# Mutating a minibinder against a DUF2573 domain-containing protein

The target was a DUF2573 domain-containing protein from Bacillaceae.

Target sequence: MEQTTFVKQLEALLEKYAELLVGQSDEETTEKVKMYALYTHIAKTMPALAQHWNALYPDAKNEMKALMLEIKRLNEQKRQSGDSSR

Starting binder sequence: SNQMEKQLEEAKKVFPKVKNDKEAYILFAPLLYIVFVGSLFEDLLEWAKEDGNKKDEKEAKGIVKFLAKLAEKYFKKFMKAAEKEIKRQS

Predicted structure:
Amino acid sequence: MEQTTFVKQLEALLEKYAELLVGQSDEETTEKVKMYALYTHIAKTMPALAQHWNALYPDAKNEMKALMLEIKRLNEQKRQSGDSSR
Amino acid sequence: SNQMEKQLEEAKKVFPKVKNDKEAYILFAPLLYIVFVGSLFEDLLEWAKEDGNKKDEKEAKGIVKFLAKLAEKYFKKFMKAAEKEIKRQS
């Protein structure tokens, strides 16, 4: 019971994370943001693993790079439109 | 650095001693996830402060506080389960 509640809370928090990060929390965007968050965490905490994976799977590396750039662009766009936040 | 990360670091030192205990294992995994998600919202909080975005700052701060409370709950449960298992092993 507590684990089921935790999973629902985690899912809601990741949707909120997408909303704060890129201004959208539709299902497709939230899934992209989840992959972004996981990859950036692995790259920060286990850089040798990330480098090894990138060398083994260059097509997957390129797809992840494109995803990272998309999320970064959306984040910068959301933050730069901050006139309404003042 | 922050309290959630310090709690996780302490739990990580203990976990190898109790890794085969199901109760300890089930409590450790949520703690890992809570601290990871906490780090995501702490980054958002810092960015909101830098940007002067008071609305996002308030929301991220509230979520960080919620996660810190949740992390403390799982940390305490884990340490209690770990202490029980260590005592059983002796």

Every structure here was computed, and every statement about binding was inferred from those models rather than measured.

## L40Q

Of the two, the starting design and the L40Q mutant, the better predicted binder was the starting design, by a wide margin. L40, on the binder's second helix, had rested against target Y17 and A37. Glutamine stayed beside Y17 and hydrogen-bonded to it, but lost A37. The pose shifted, and binder P30, Y33 and I34 all came away from target F6. A hydrogen bond was apparently poor compensation for putting a polar amide in a hydrophobic site. The starting design remained the incumbent, the best so far and the base for the next mutant.

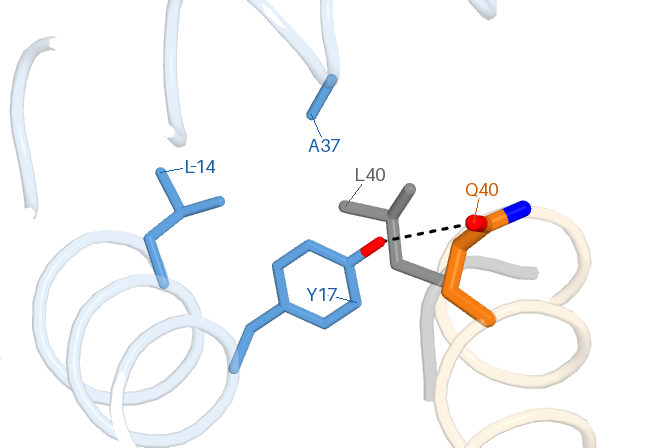
L40Q beside target L14, Y17 and A37, with the old side chain in gray, the new one in orange and target residues in blue. In every panel, a dashed line is a polar contact in that particular model; a bond that most other predictions lack is treated as absent in the text.

## I63M

Predicted affinity after I63M was greatly reduced. I63, on the binder's third helix, had lain against target K16, whose long carbon stalk can serve as a hydrophobic surface. With methionine, the complex could not be modelled reliably. A flexible chain may brace this spot less well than branched isoleucine, but there were no new contacts with which to test that idea.

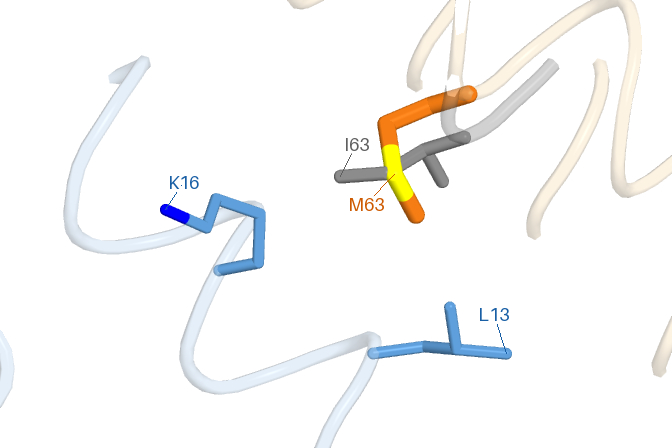
I63M with target L13 and K16.

## I34P + K54D + E59Y + L70I

In mutant I34P + K54D + E59Y + L70I, predicted binding was severely diminished, and no dependable pose emerged. Binder I34 had touched target F6, and E59 had formed a salt bridge with target K16. On the third helix, K54 had no steady partner, and L70 only grazed target F6 and Q9. Proline can break a helix and tyrosine cannot supply the charge for a salt bridge, so either could have hurt, but their effects could not be separated.

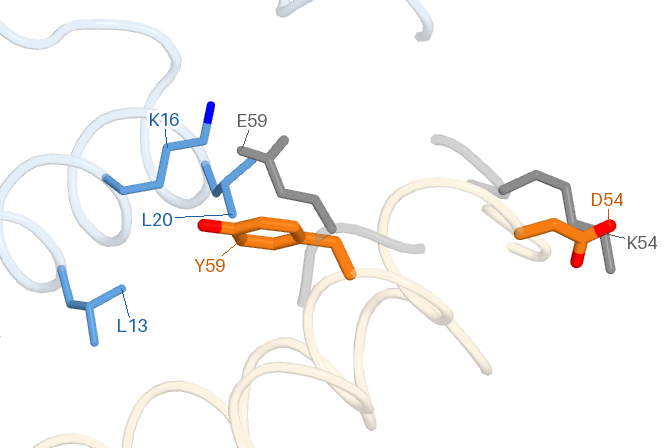
E59Y and K54D with target L13, K16 and L20.

## P16K

The computed verdict on P16K was beneficial, and this mutant became the incumbent. Position 16 lay on the binder's first helix, and neither residue there made steady contact with the target. Elsewhere, binder D56 gained a contact with target L20. Lysine restores the backbone hydrogen bond that proline cannot donate, so a steadier helix may have improved the interface indirectly.

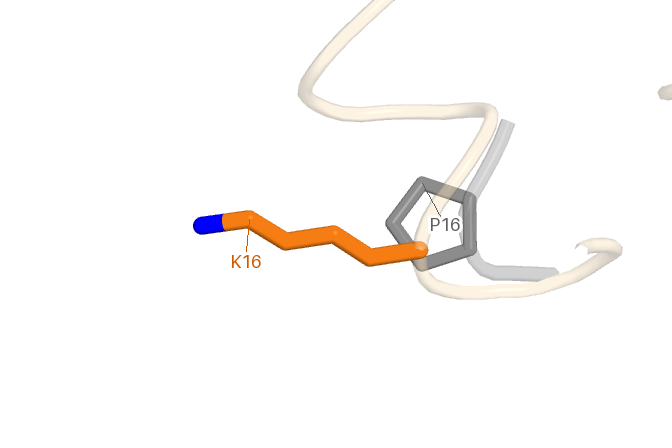
P16K, with no target residue close enough to be drawn.

## L40F + D43R + E50L + E59I

After L40F + D43R + E50L + E59I, the binder showed a large predicted loss in affinity relative to the incumbent. No convincing pose was found. The mutations enlarged the side chain facing target Y17 and A37, reversed the charge of binder D43, which had no steady partner, and removed the acids that paired with target R79 (E50) and K16 (E59). Crowding and lost charge pairing were both plausible causes.

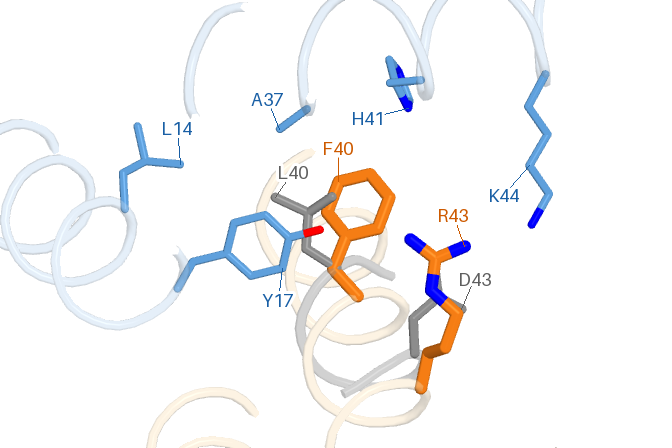
L40F and D43R with target L14, Y17, A37, H41 and K44.

## P30K

As a result of P30K, predicted affinity increased, and the mutation joined P16K in the incumbent. Proline and lysine alike touched target F6 from the binder's second helix. The gains appeared elsewhere, as binder Y33 reached target L10 and binder F66 reached target L13. Lysine may have let the helix settle more closely while its carbon stalk maintained the contact with the F6 ring.

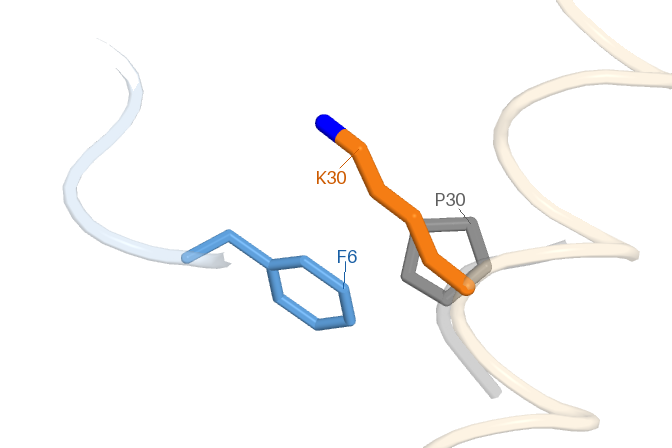
P30K beside target F6.

## K30R + F36P + L44I + D56F

Between the incumbent and K30R + F36P + L44I + D56F, the predictions strongly favored the incumbent. The mutant could not be placed on the target with confidence. Binder K30 had touched target F6, F36 had covered A37, L38 and H41, and L44 had met Y17, L20 and L21. Binder D56 had touched target L20 and paired with K78. A mid-helix proline in place of an aromatic contact was an obvious suspect, though the lost salt bridge and the other changes could have contributed.

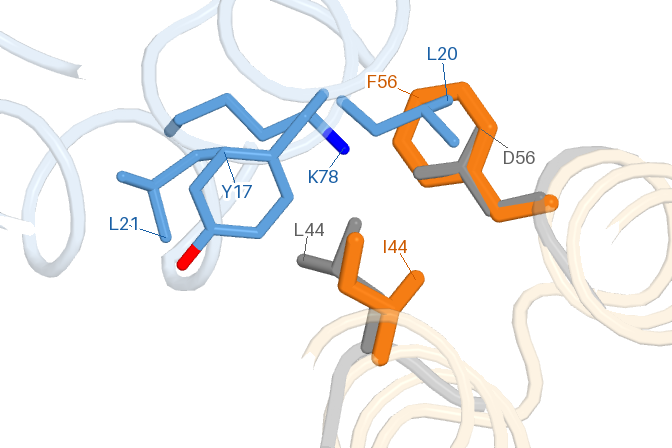
L44I and D56F, laid onto the earlier design's pose, with target Y17, L20, L21 and K78.

## L40A + D51E + I63F + L70A

Modelled affinity after L40A + D51E + I63F + L70A was sharply reduced, again without a trustworthy pose. Alanine removed most of the side chain that had met target Y17 and A37, and shortened binder L70, which had skimmed target F6 and L10. Phenylalanine added bulk where I63 now touched target L13, while D51E lengthened an acid paired with target R79. Gaps and crowding may have combined, and no single mutation could be blamed.

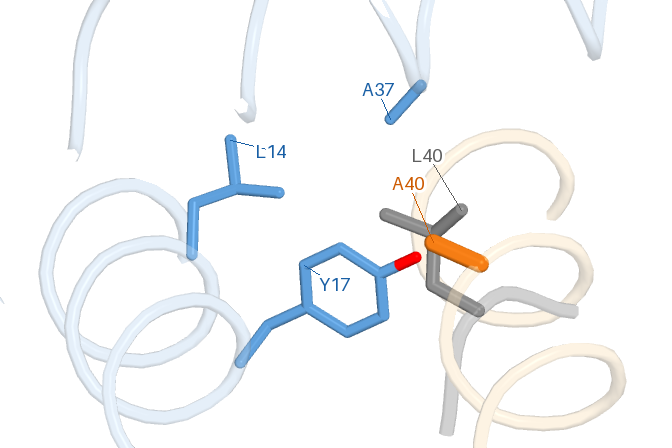
L40A with target L14, Y17 and A37.

## Y33I

In mutant Y33I, predicted binding was preserved at about the same level, and the incumbent stayed. Isoleucine met target F6 and L10 just as tyrosine had, suggesting that this second-helix position needed hydrophobic surface more than a ring or hydroxyl. Other contacts were reshuffled: binder V37 switched from target L10 to L13, binder I63 switched from L13 to K16, and binder F66 lost L13.

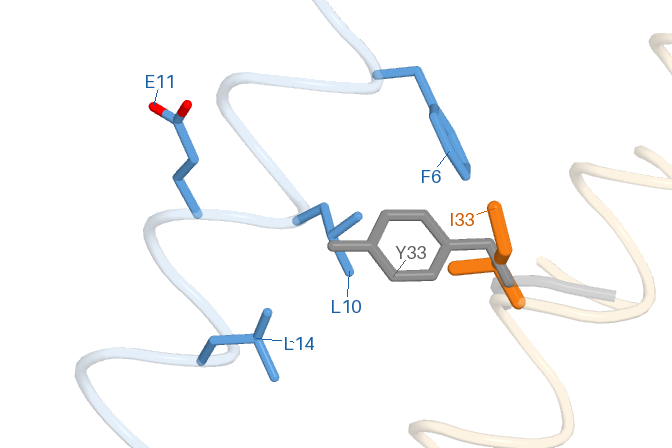
Y33I with target F6, L10, E11 and L14.

## L40F

On its own, L40F drew a computed verdict of strongly detrimental. Phenylalanine kept target Y17 and A37 and also reached L14. However, binder F36 lost target A37, V37 lost L10, and F41 lost K16. The larger ring probably wedged the surfaces apart, gaining a contact at its neighbors' expense. Together with L40Q, this suggested a site sensitive to size as well as polarity.

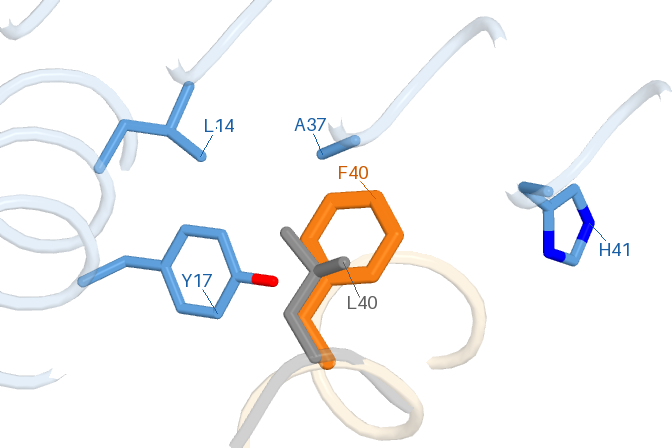
L40F with target L14, Y17, A37 and H41.

## L44T + E59S + L67F + Y74H

After L44T + E59S + L67F + Y74H, predicted affinity fell far below the incumbent's. Threonine at binder position 44 retained target Y17 and L20 but fell short of L21. Serine at 59 gave up the salt bridge and only brushed target K16 and L20. Phenylalanine at 67 kept leucine's contact with target L13, while histidine at 74 lost tyrosine's contact with F6. Binder K30 and Y33 also left F6, so the damage was spread across the interface and had no single identifiable source.

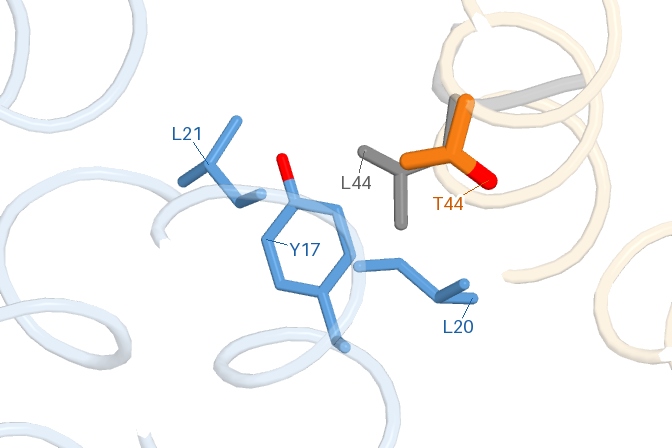
L44T with target Y17, L20 and L21.

## D51K

As a result of D51K, predicted affinity decreased. The aspartate, on the binder's second helix, had formed a salt bridge with target R79. Lysine put a positive charge beside that arginine, and the neighboring bridge from binder E50 disappeared too. Replacing attraction with repulsion was the likely explanation.

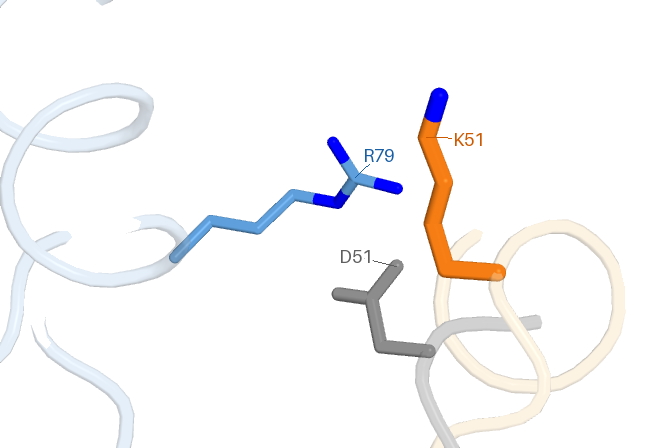
D51K beside target R79.

## K30P + L40M + E50R + D56E

Of the incumbent and K30P + L40M + E50R + D56E, the incumbent was by far the better predicted binder. Proline still touched target F6, methionine still met Y17 and A37, and glutamate at 56 kept L20 and the bridge to K78. Arginine at 50 lost the bridge to target R79, and binder Y33, V37 and F41 each shed hydrophobic contact. K30P undid an earlier gain and probably contributed, but the shares of the other mutations were unknown.

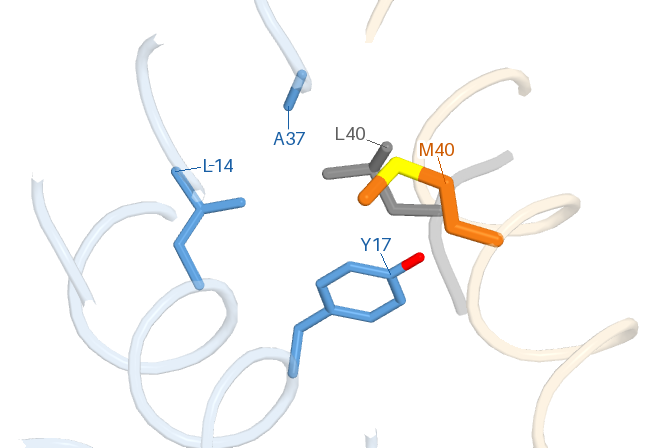
L40M with target L14, Y17 and A37.

## K30Y

Expected affinity after K30Y was reduced. Tyrosine touched target F6 as lysine had, but binder Y33 lost its own contact with that ring. Binder I63 also lost target L13, while V37 gained it. Since lysine outperformed both proline and tyrosine here, a slender, flexible side chain may have shared the space around F6 best.

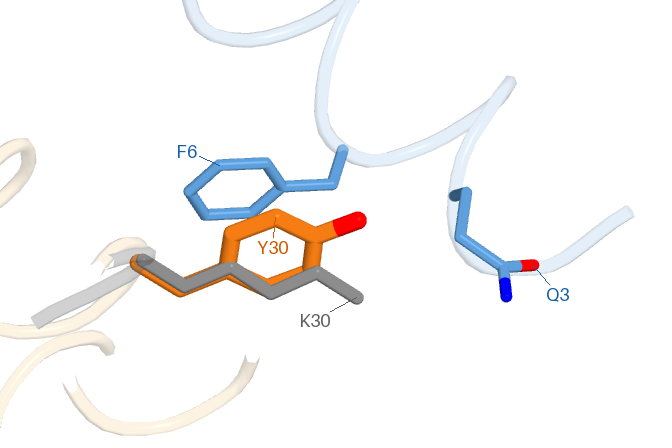
K30Y with target Q3 and F6.

## D43Y

In mutant D43Y, predicted binding was greatly diminished. The aspartate, on the binder's second helix, had no steady target contact, and tyrosine made only glancing ones with Y17 and L21. Binder F41 lost target L20 and E50 lost its bridge to R79, although V37 gained target L13 and W47 gained N75. The ring may have disturbed the fit, or the negative charge may have been useful near target K44. The contacts did not settle the question.

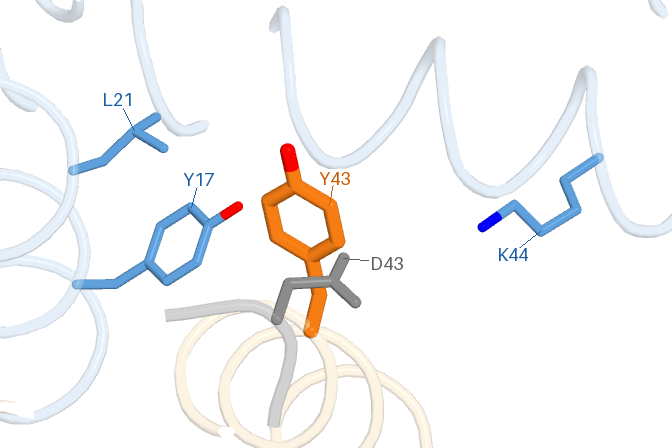
D43Y with target Y17, L21 and K44.

## N20G + Y33I + I34T + W47Q

The computed verdict on N20G + Y33I + I34T + W47Q was beneficial, and all four mutations entered the incumbent. Binder position 20 lay in a loop with no steady target contact, where glycine may have eased a turn. I33 retained target F6 and L10, whereas T34 only grazed the F6 ring that isoleucine had leaned on. At position 47, tryptophan had touched target L21 and R79; glutamine gave up L21, kept R79 and hydrogen-bonded to N75, a sensible match for this polar patch.

Binder V37, I63 and F66 rearranged as they had with Y33I alone. Because that mutant had been neutral, the gain probably depended on the other mutations, but none was tested separately.

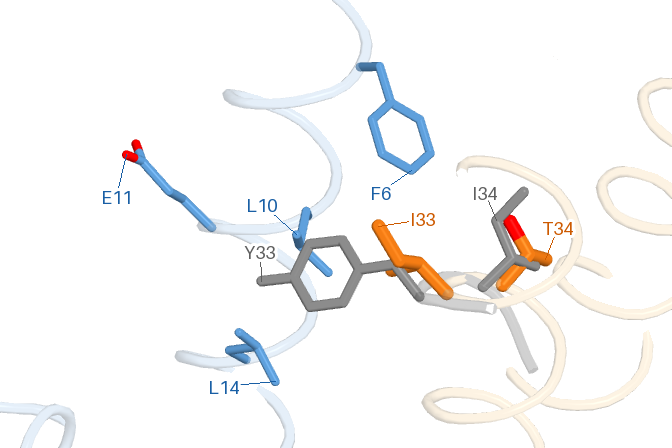
Y33I and I34T with target F6, L10, E11 and L14.

## F41N

After F41N, the binder showed a steep predicted loss in affinity. F41, on the second helix, had spanned target L13, K16, Y17 and L20, whereas asparagine hardly reached Y17 and L20. Binder V37 lost target L13, though F66 and L67 picked it up. A short polar side chain presumably left this broad hydrophobic patch poorly covered.

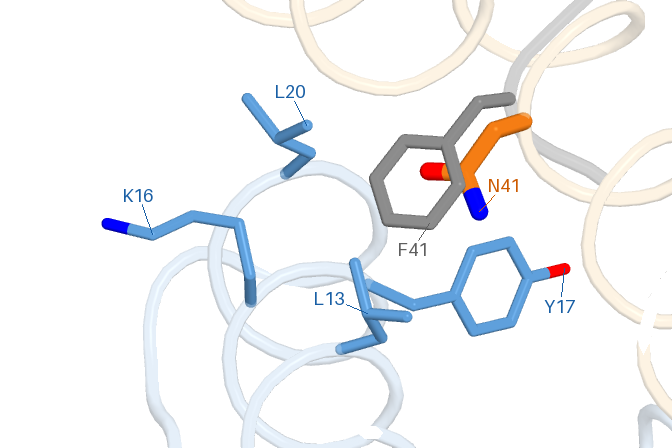
F41N with target L13, K16, Y17 and L20.

## F41L

As a result of F41L, predicted affinity decreased, though less than with asparagine. Leucine kept only target Y17, and L13 again passed from binder V37 to F66 and L67. Binder E59 stopped lying against target K16 and came near the like-charged target E19. The order of phenylalanine, leucine and asparagine suggested that hydrophobicity helped, but that covering the site took the breadth of a ring.

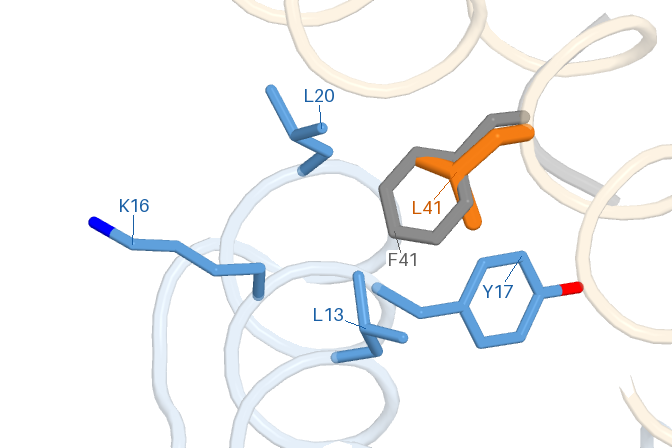
F41L with target L13, K16, Y17 and L20.

## The final design

The best design carried P16K + N20G + P30K + Y33I + I34T + W47Q. It was predicted to bind far better than the starting design, with a confidently modelled interface.

Final binder sequence: SNQMEKQLEEAKKVFKKVKGDKEAYILFAKLLITVFVGSLFEDLLEQAKEDGNKKDEKEAKGIVKFLAKLAEKYFKKFMKAAEKEIKRQS

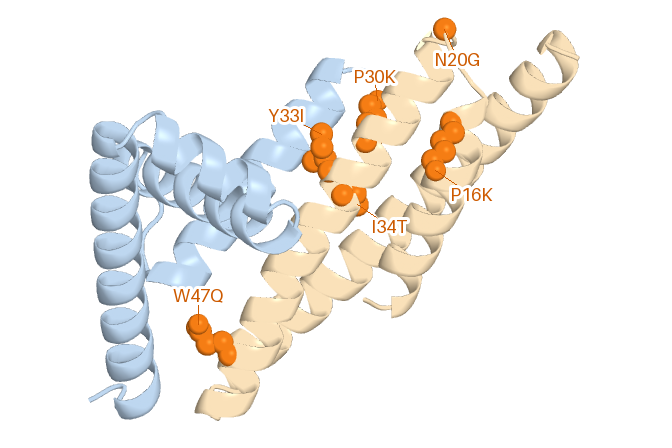
The whole final complex, with the target in pale blue, the binder in pale orange and the side chains that differ from the start as orange spheres.

## What this target wants from a binder

The predictions favored a closely fitted hydrophobic core on the binder's second helix. The clearest preferences were for leucine at 40, against target Y17 and A37, and phenylalanine at 41, across target L13, K16, Y17 and L20. Binder F36, V37 and L44 extended that surface, though none was varied alone. On the third helix, isoleucine at 63 was preferred to methionine beside target K16. Near target F6, lysine did best at 30, and either tyrosine or isoleucine served at 33.

Around the core, the models favored acids facing the target's basic residues: binder E50 and D51 with R79, D56 with K78, and E59 with K16. Only D51 was tested individually. Glutamine at 47 offered a hydrogen bond to target N75, although its own contribution was unresolved.

The predictions argued against polar residues at binder positions 40 and 41, a larger side chain at 40 or a smaller one at 41, tyrosine at 30 or 43, and a positive charge facing target R79. They also favored lysine over the helical prolines at 16 and 30. The predicted gains all came from mutants that left the hydrophobic core and the salt bridges in place.